Questions about a minibinder for a bacterial thioredoxin

How does a small helical protein hold a surface that is greasy in the middle and charged around the rim? That is the problem posed by this site on a bacterial thiol reductase thioredoxin. Leucines and aromatic rings offer a place to bury oily side chains, while lysines and glutamates nearby ask for partners of opposite charge. Structures and outcomes here are all computed by a prediction model, not measured, and real binding may differ.

The target's sequence: MKKLLFLFFLCFCSLANGQENEDINGNLIGYINKSDFLNGKHKDWFLKNYEDYLPNQKIVQKIKKRIKDVSVKAFIGSWCHDSKRELPRFYKIMELAAFDFTNNFQMIGITIGKKTPNNLQKGYSIKHTPTFIFYENGKEIGRFVEYSVEIFEKDILKIIRKNNYKHSQEK
The starting binder, a 76-residue minibinder: SSSRSSAGLTPAQRAEFAALEAEFADLKKRLKKGASEELLREAKSVAKRAKKANFGELLFEVYVLIGKIRMKLAQQ

Co-folded model of the target and the binder:
Amino acid sequence: MKKLLFLFFLCFCSLANGQENEDINGNLIGYINKSDFLNGKHKDWFLKNYEDYLPNQKIVQKIKKRIKDVSVKAFIGSWCHDSKRELPRFYKIMELAAFDFTNNFQMIGITIGKKTPNNLQKGYSIKHTPTFIFYENGKEIGRFVEYSVEIFEKDILKIIRKNNYKHSQEK
Amino acid sequence: SSSRSSAGLTPAQRAEFAALEAEFADLKKRLKKGASEELLREAKSVAKRAKKANFGELLFEVYVLIGKIRMKLAQQ
């Protein structure tokens, strides 16, 4: 009996491994990564929006010169039209800028209510999706919220230059 | 790059994946020597075939390469 319960628990964890990142409607919830957007139901909109965006190349080069010590935490709603537009654009800008996604990036999927079951959003004041929070030396230096003020790569450059950036939801 | 998931592919799909991966590797090597409109067209051809074959992770990497080719062309 105890061995059977242990095996059932292990099987359940294995079966839920990829599904732990989704709610009942297939929305991505919790810690998520690029692979969640390159396989499965989100692939077509991610790859289409990635290819369709053409970043300003001069701005990307300026980002590349300053990006080494920057880290980013992103809060994404896979149900959110703005997240579907902006997340692929973020990836394209930052890939071309040689951003270290492996060591300097963390992405969290949240519900329409802006939460996860284990409250990964707590303390970040997430009111809109997408929200990209930029850090340097452990301190928040700015955030992009929902949509661009000018264009995404220019907004990023202002954030990393610490040029008093106000995101689209600030007045 | 050899870690791109090919699990669950038929032998024909694995052969197609390997061929596209080899073409992608050749495009990367050639980009180091310079960008051209021909290189861009070839990269787009690999992307279209990777898309039709539903190789999402390879397709993403090809799109990254296309972006790099476009950046080099604009600098020339």

What does the starting binder use? Mostly its third helix. F60 sits among the target's K34, L38, F46, L47, Y50 and E95, with L59, Y63, V64 and M71 adding further packing. R70 pairs with the target's E51, and N54, in the loop before the helix, hydrogen-bonds to K43. The start is the first "best design so far".

Binder residue E57, on helix 3, hydrogen-bonds to the target's S35 and N39 and rests on L38. If the E57Q mutant were made, would it lose its grip on the target? Yes, its predicted grip loosens greatly, and the start stays the best design so far. The model no longer settles on a clear docked arrangement. Glutamine is close to glutamate in size but uncharged, so the lost negative charge is the likely reason.

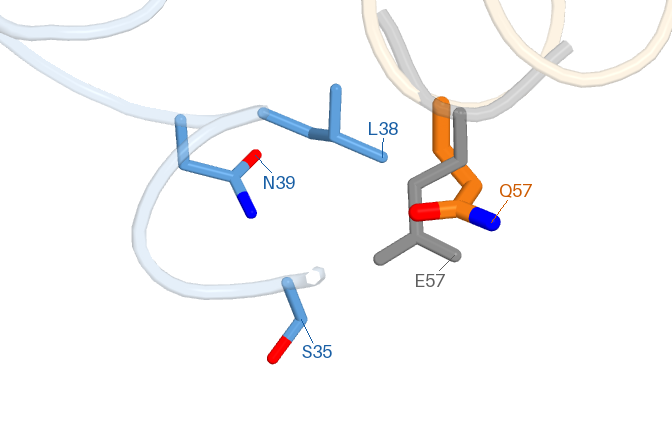
E57Q in close-up, with the old side chain in gray, the new one in orange and the target's S35, L38 and N39 in blue. Each close-up shows one of several predicted models, with close polar atoms joined by dashes; the description keeps to bonds found in a majority of the models.

Y63, further along the helix, lies against the target's L47, Y50 and E51. Following Y63R, how does the binder compare with the best design so far? It is predicted to bind much worse, so the start is kept. Again no dependable docking emerges. Arginine could in principle suit E51, but it gives up an aromatic ring beside L47 and Y50, which probably costs more.

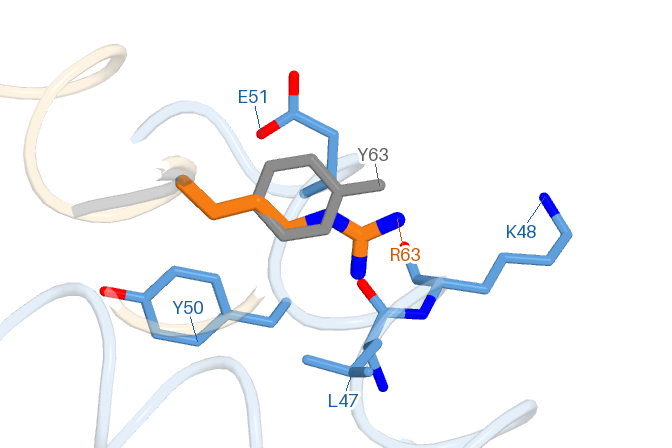
Y63R laid onto the earlier design's pose, with the target's L47, K48, Y50 and E51.

L59 packs against the target's L47. Would the binder bind better or worse after L59M? Much worse, according to the prediction, and the start remains the best design so far. The docked arrangement becomes uncertain. Both side chains are oily and similar in size, so the contacts don't explain so large a drop.

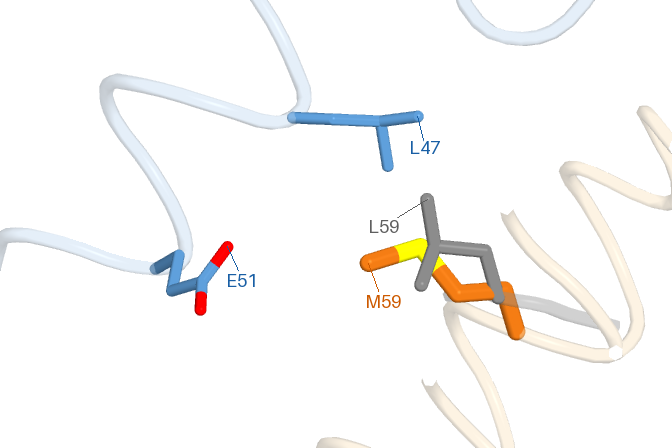
L59M in close-up, with the target's L47 and E51.

N54 hydrogen-bonds to the target's K43 from the loop. We are deciding which designs to keep, so should the N54D mutant bind worse than the best design so far? No, it is predicted to bind better, and it becomes the new best. D54 forms a salt bridge with K43, although it also sits near the like-charged D44 of the target. Gaining a negative charge opposite a lysine is the likely benefit.

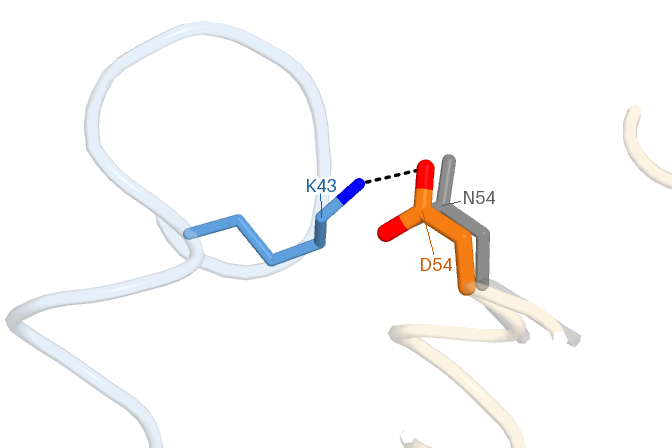
N54D in close-up, with the target's K43.

The next swap, made on the N54D design, is E57G, which removes the side chain that reaches S35, N39 and L38. Would this mutant lose its grip on the target? Yes, the predicted loss is large, and the N54D design stays the best. The binder is now placed differently, with G57 only grazing the target's Y31, N119, L120 and Y124. Glycine has neither charge nor side chain to offer at the original spot, which may be why that placement is lost.

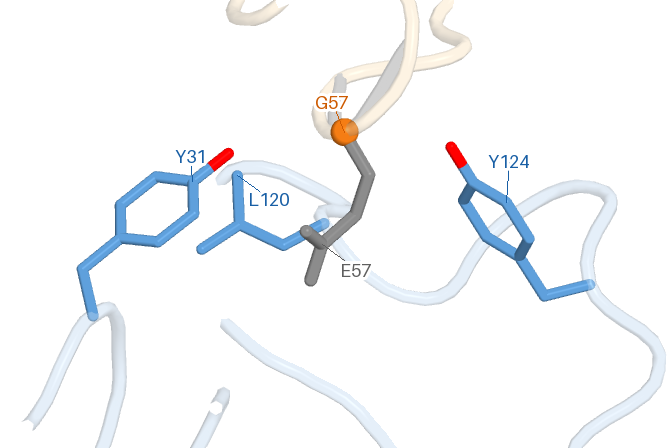
E57G, with the old binder laid onto the new pose, and the target's Y31, L120 and Y124.

E57Q can now be asked again, this time with D54 in place; E57 still hydrogen-bonds to S35 and N39 and packs on L38. How does this mutant compare with the best design so far? It is predicted to bind much worse, and is not kept. This time there is a clear docking: Q57 still packs on L38, but the hydrogen bonds to S35 and N39 are gone. V64 gains packing on Y50, while M71 loses Q61. Losing the charge again looks costly.

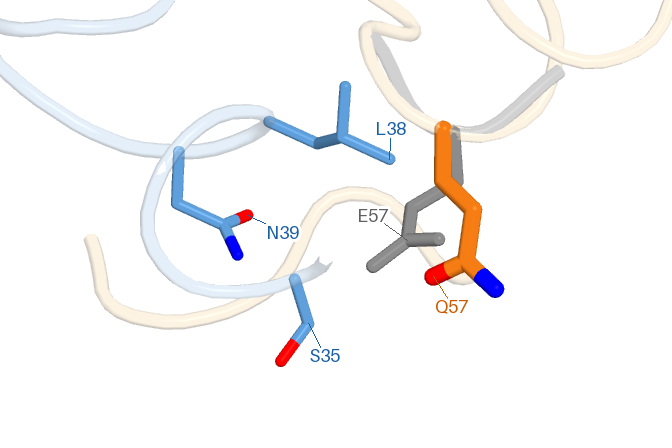
E57Q on the N54D design, with the target's S35, L38 and N39.

What if the same position turns oily? Would the binder bind better or worse after E57V, given E57's bonds to S35 and N39 and its packing on L38? Much worse, the model expects, so the N54D design stays. No trustworthy docking is found. Valine might suit L38, but it has no charge or polar group for S35 and N39.

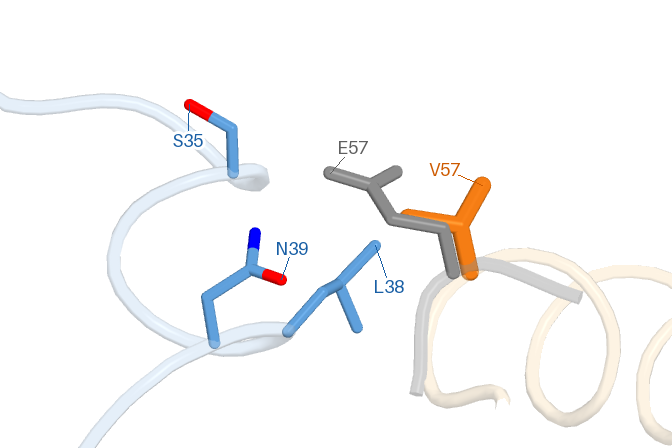
E57V in close-up, with the target's S35, L38 and N39.

F60 touches the target's K34, L38, F46, L47, Y50 and E95. Should we expect the F60I mutant to bind worse than the best design so far? Yes, much worse by prediction, and it is set aside. I60 keeps only L47 and Y50. The binder's K51 gains a salt bridge with the target's E51, yet E57 loses its hydrogen bonds to S35 and N39. Isoleucine is oily but smaller and not aromatic, so it probably fills this pocket poorly.

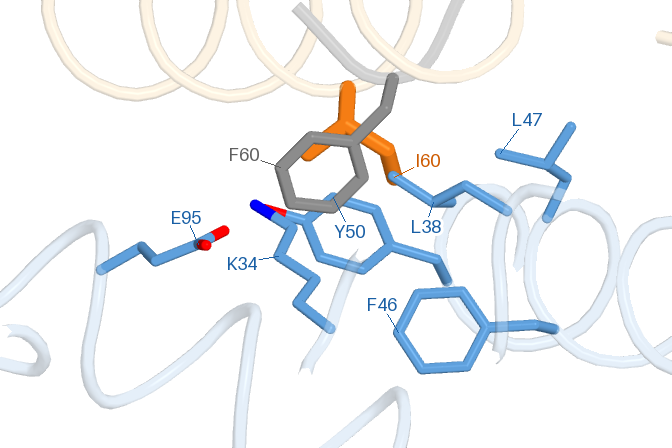
F60I in close-up, with the target's K34, L38, F46, L47, Y50 and E95.

A larger oily group can be tried at position 57, where E57 meets S35, N39 and L38. If the E57F mutant were made, would its grip weaken? Yes, a large loss is predicted, and the N54D design is still the best. The model finds no firm docking. Like the other swaps here, phenylalanine lacks the negative charge, and its bulk may add to the trouble.

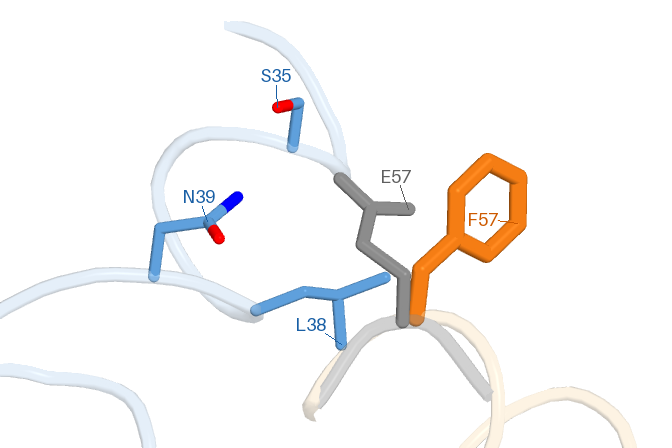
E57F laid onto the earlier design's pose, with the target's S35, L38 and N39.

G56, near the start of helix 3, makes only slight contact with the target's L38, K43 and L47. Following G56P, how does the binder compare with the best design so far? It is predicted to bind better, and it becomes the new best, carrying N54D and G56P. P56 packs on K43, and the binder's E61 gains a salt bridge with K34. Proline is larger and stiffer than glycine, which may help it cover the lysine.

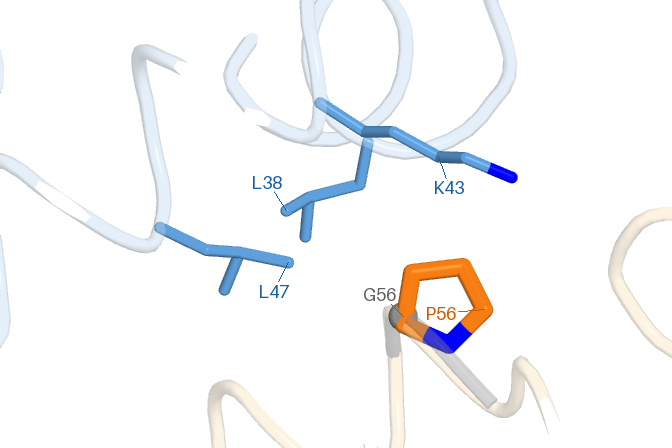
G56P in close-up, with the target's L38, K43 and L47.

G67, later in the helix, just grazes the target's L96. Would the binder bind better or worse after G67A? Better, the model predicts, and this mutant is the new best, with N54D, G56P and G67A together. A67 packs on L96, a plausible gain from one small oily group. Some contacts disappear: R70's backbone hydrogen bond to Q57, and M71's packing on V60 and Q61. The contact list alone therefore doesn't settle why it improves.

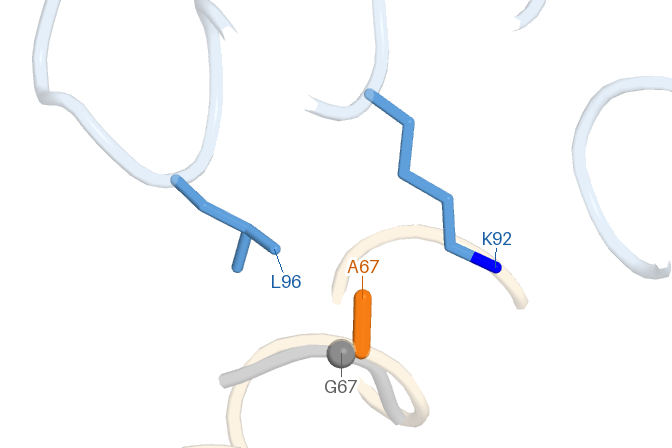
G67A in close-up, with the target's K92 and L96.

If A67 packs on L96, what about more oily bulk? Should the A67I mutant bind worse than the best design so far? Yes, much worse by prediction, so A67 is kept. The docked arrangement is no longer clear. Isoleucine is probably too large for the space here.

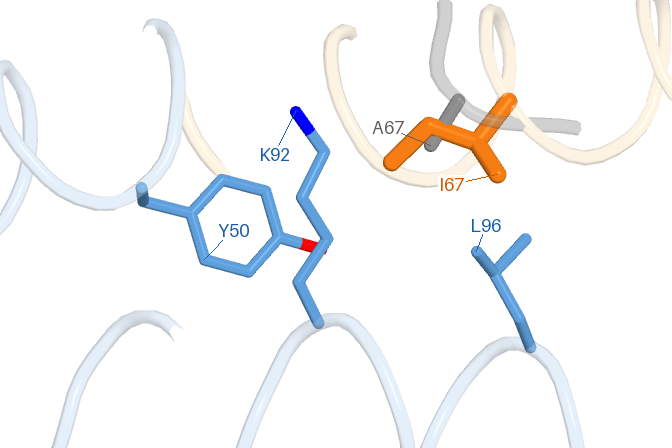
A67I in close-up, with the target's Y50, K92 and L96.

M71 now packs on the target's Q57 and L96. If the M71F mutant were made, would it lose its grip? No, its predicted grip stays about the same, and the best design so far is unchanged. F71 touches Q57, V60, Q61 and L96, so the wider contact brings no visible gain. Both side chains are large and oily, which may be what matters.

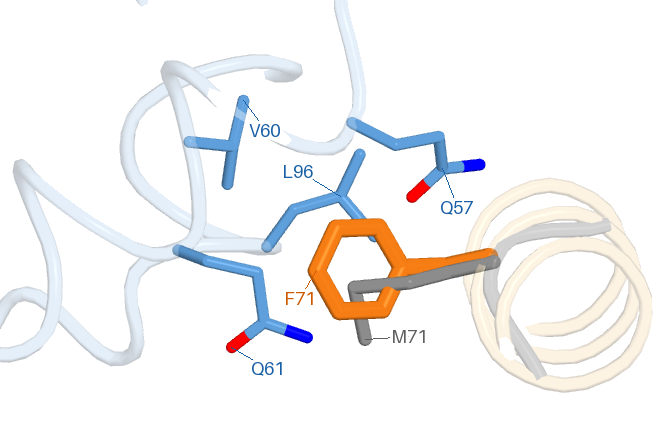
M71F in close-up, with the target's Q57, V60, Q61 and L96.

S2 lies in a loop near the binder's beginning, with no steady contact to the target. Following S2A, how does the mutant compare with the best design so far? The two are predicted to bind comparably, and the best stays as it was. A2 has no steady contact either, so little was at stake.

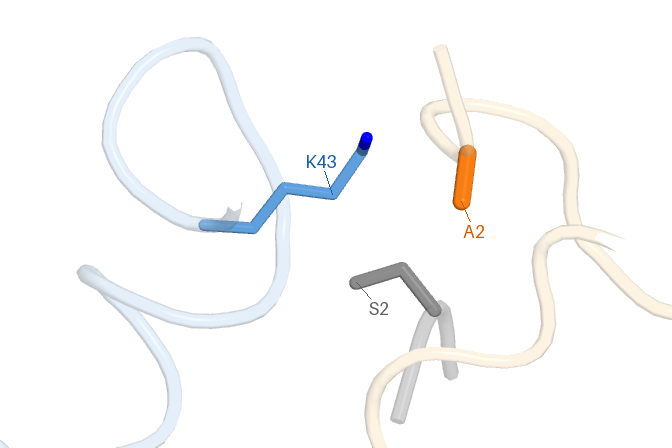
S2A, with the old binder laid onto the new pose, and the target's K43.

Would a longer polar side chain at the same untouched spot matter: does the binder bind better or worse after S2Q? Neither; the prediction is about the same, and the design is not carried forward. Q2 also finds no steady partner on the target.

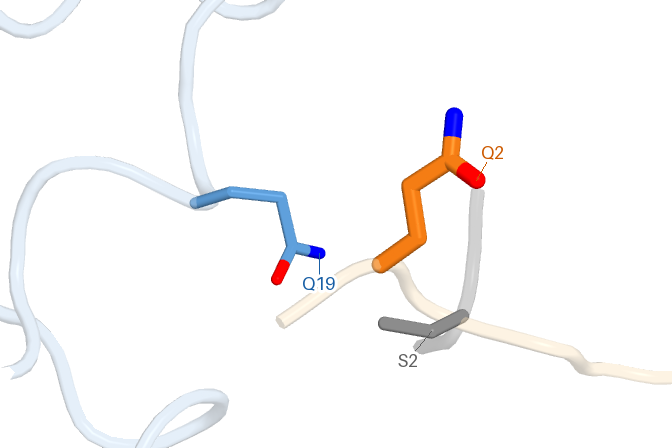
S2Q, with the old binder laid onto the new pose, and the target's Q19.

D54 holds its salt bridge with the target's K43. Should the D54W mutant bind worse than the best design so far? Yes, much worse by prediction, and D54 stays. No convincing docking remains. Tryptophan is bulky and uncharged, so it cannot replace the salt bridge.

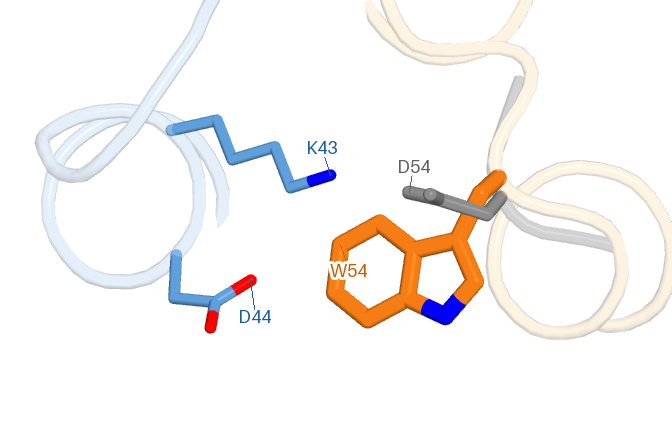
D54W laid onto the earlier design's pose, with the target's K43 and D44.

F60 now touches K34, L38, F46, L47 and Y50. Would the F60L mutant lose its grip on the target? Yes, its grip is predicted to loosen, though less drastically than with F60I on the earlier design. L60 reaches the same five residues, and Y63 gains a hydrogen bond to E51, but R70 loses its salt bridge with E51. The missing aromatic ring is a likely cause, perhaps along with that lost pairing.

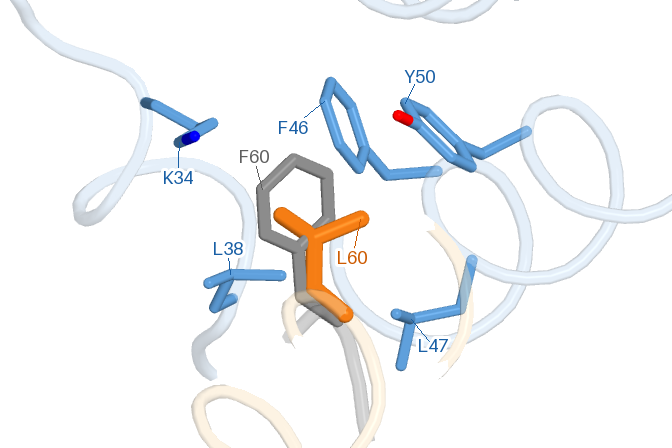
F60L in close-up, with the target's K34, L38, F46, L47 and Y50.

Which design is best overall? The one carrying N54D, G56P and G67A, predicted to bind much better than the start.

The final binder: SSSRSSAGLTPAQRAEFAALEAEFADLKKRLKKGASEELLREAKSVAKRAKKADFPELLFEVYVLIAKIRMKLAQQ

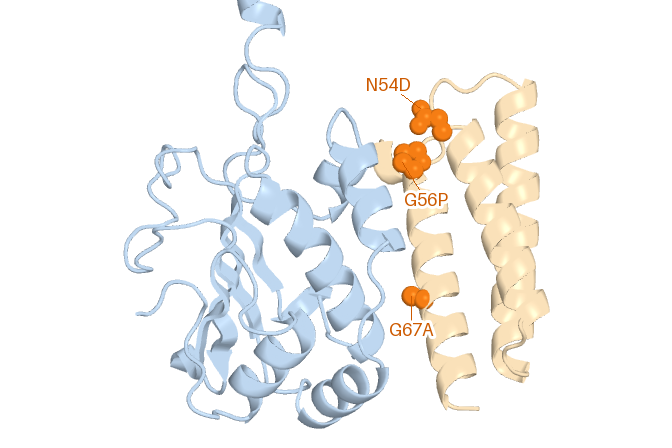
The whole final complex, target in pale blue and binder in pale orange, with the side chains that differ from the start as orange spheres.

So what does this target want from a binder? The predictions favor an aromatic ring at 60, set among L38, F46, L47 and Y50, since both smaller oily swaps fall short. They favor keeping Y63 and L59 against L47, though each was tested with only one swap. At 54 they favor a negative charge facing K43, and at 57 they favor glutamate over glutamine, glycine, valine or phenylalanine. That last preference keeps some doubt, because in the final design E57 is listed only as packing on L38. Proline at 56 and alanine at 67 are favored over glycine, but isoleucine at 67 appears too big. Position 71 accepts methionine or phenylalanine, and position 2 seems free to vary. What should be avoided is losing the acids at 54 and 57, shrinking the ring at 60, or crowding the helix near L96.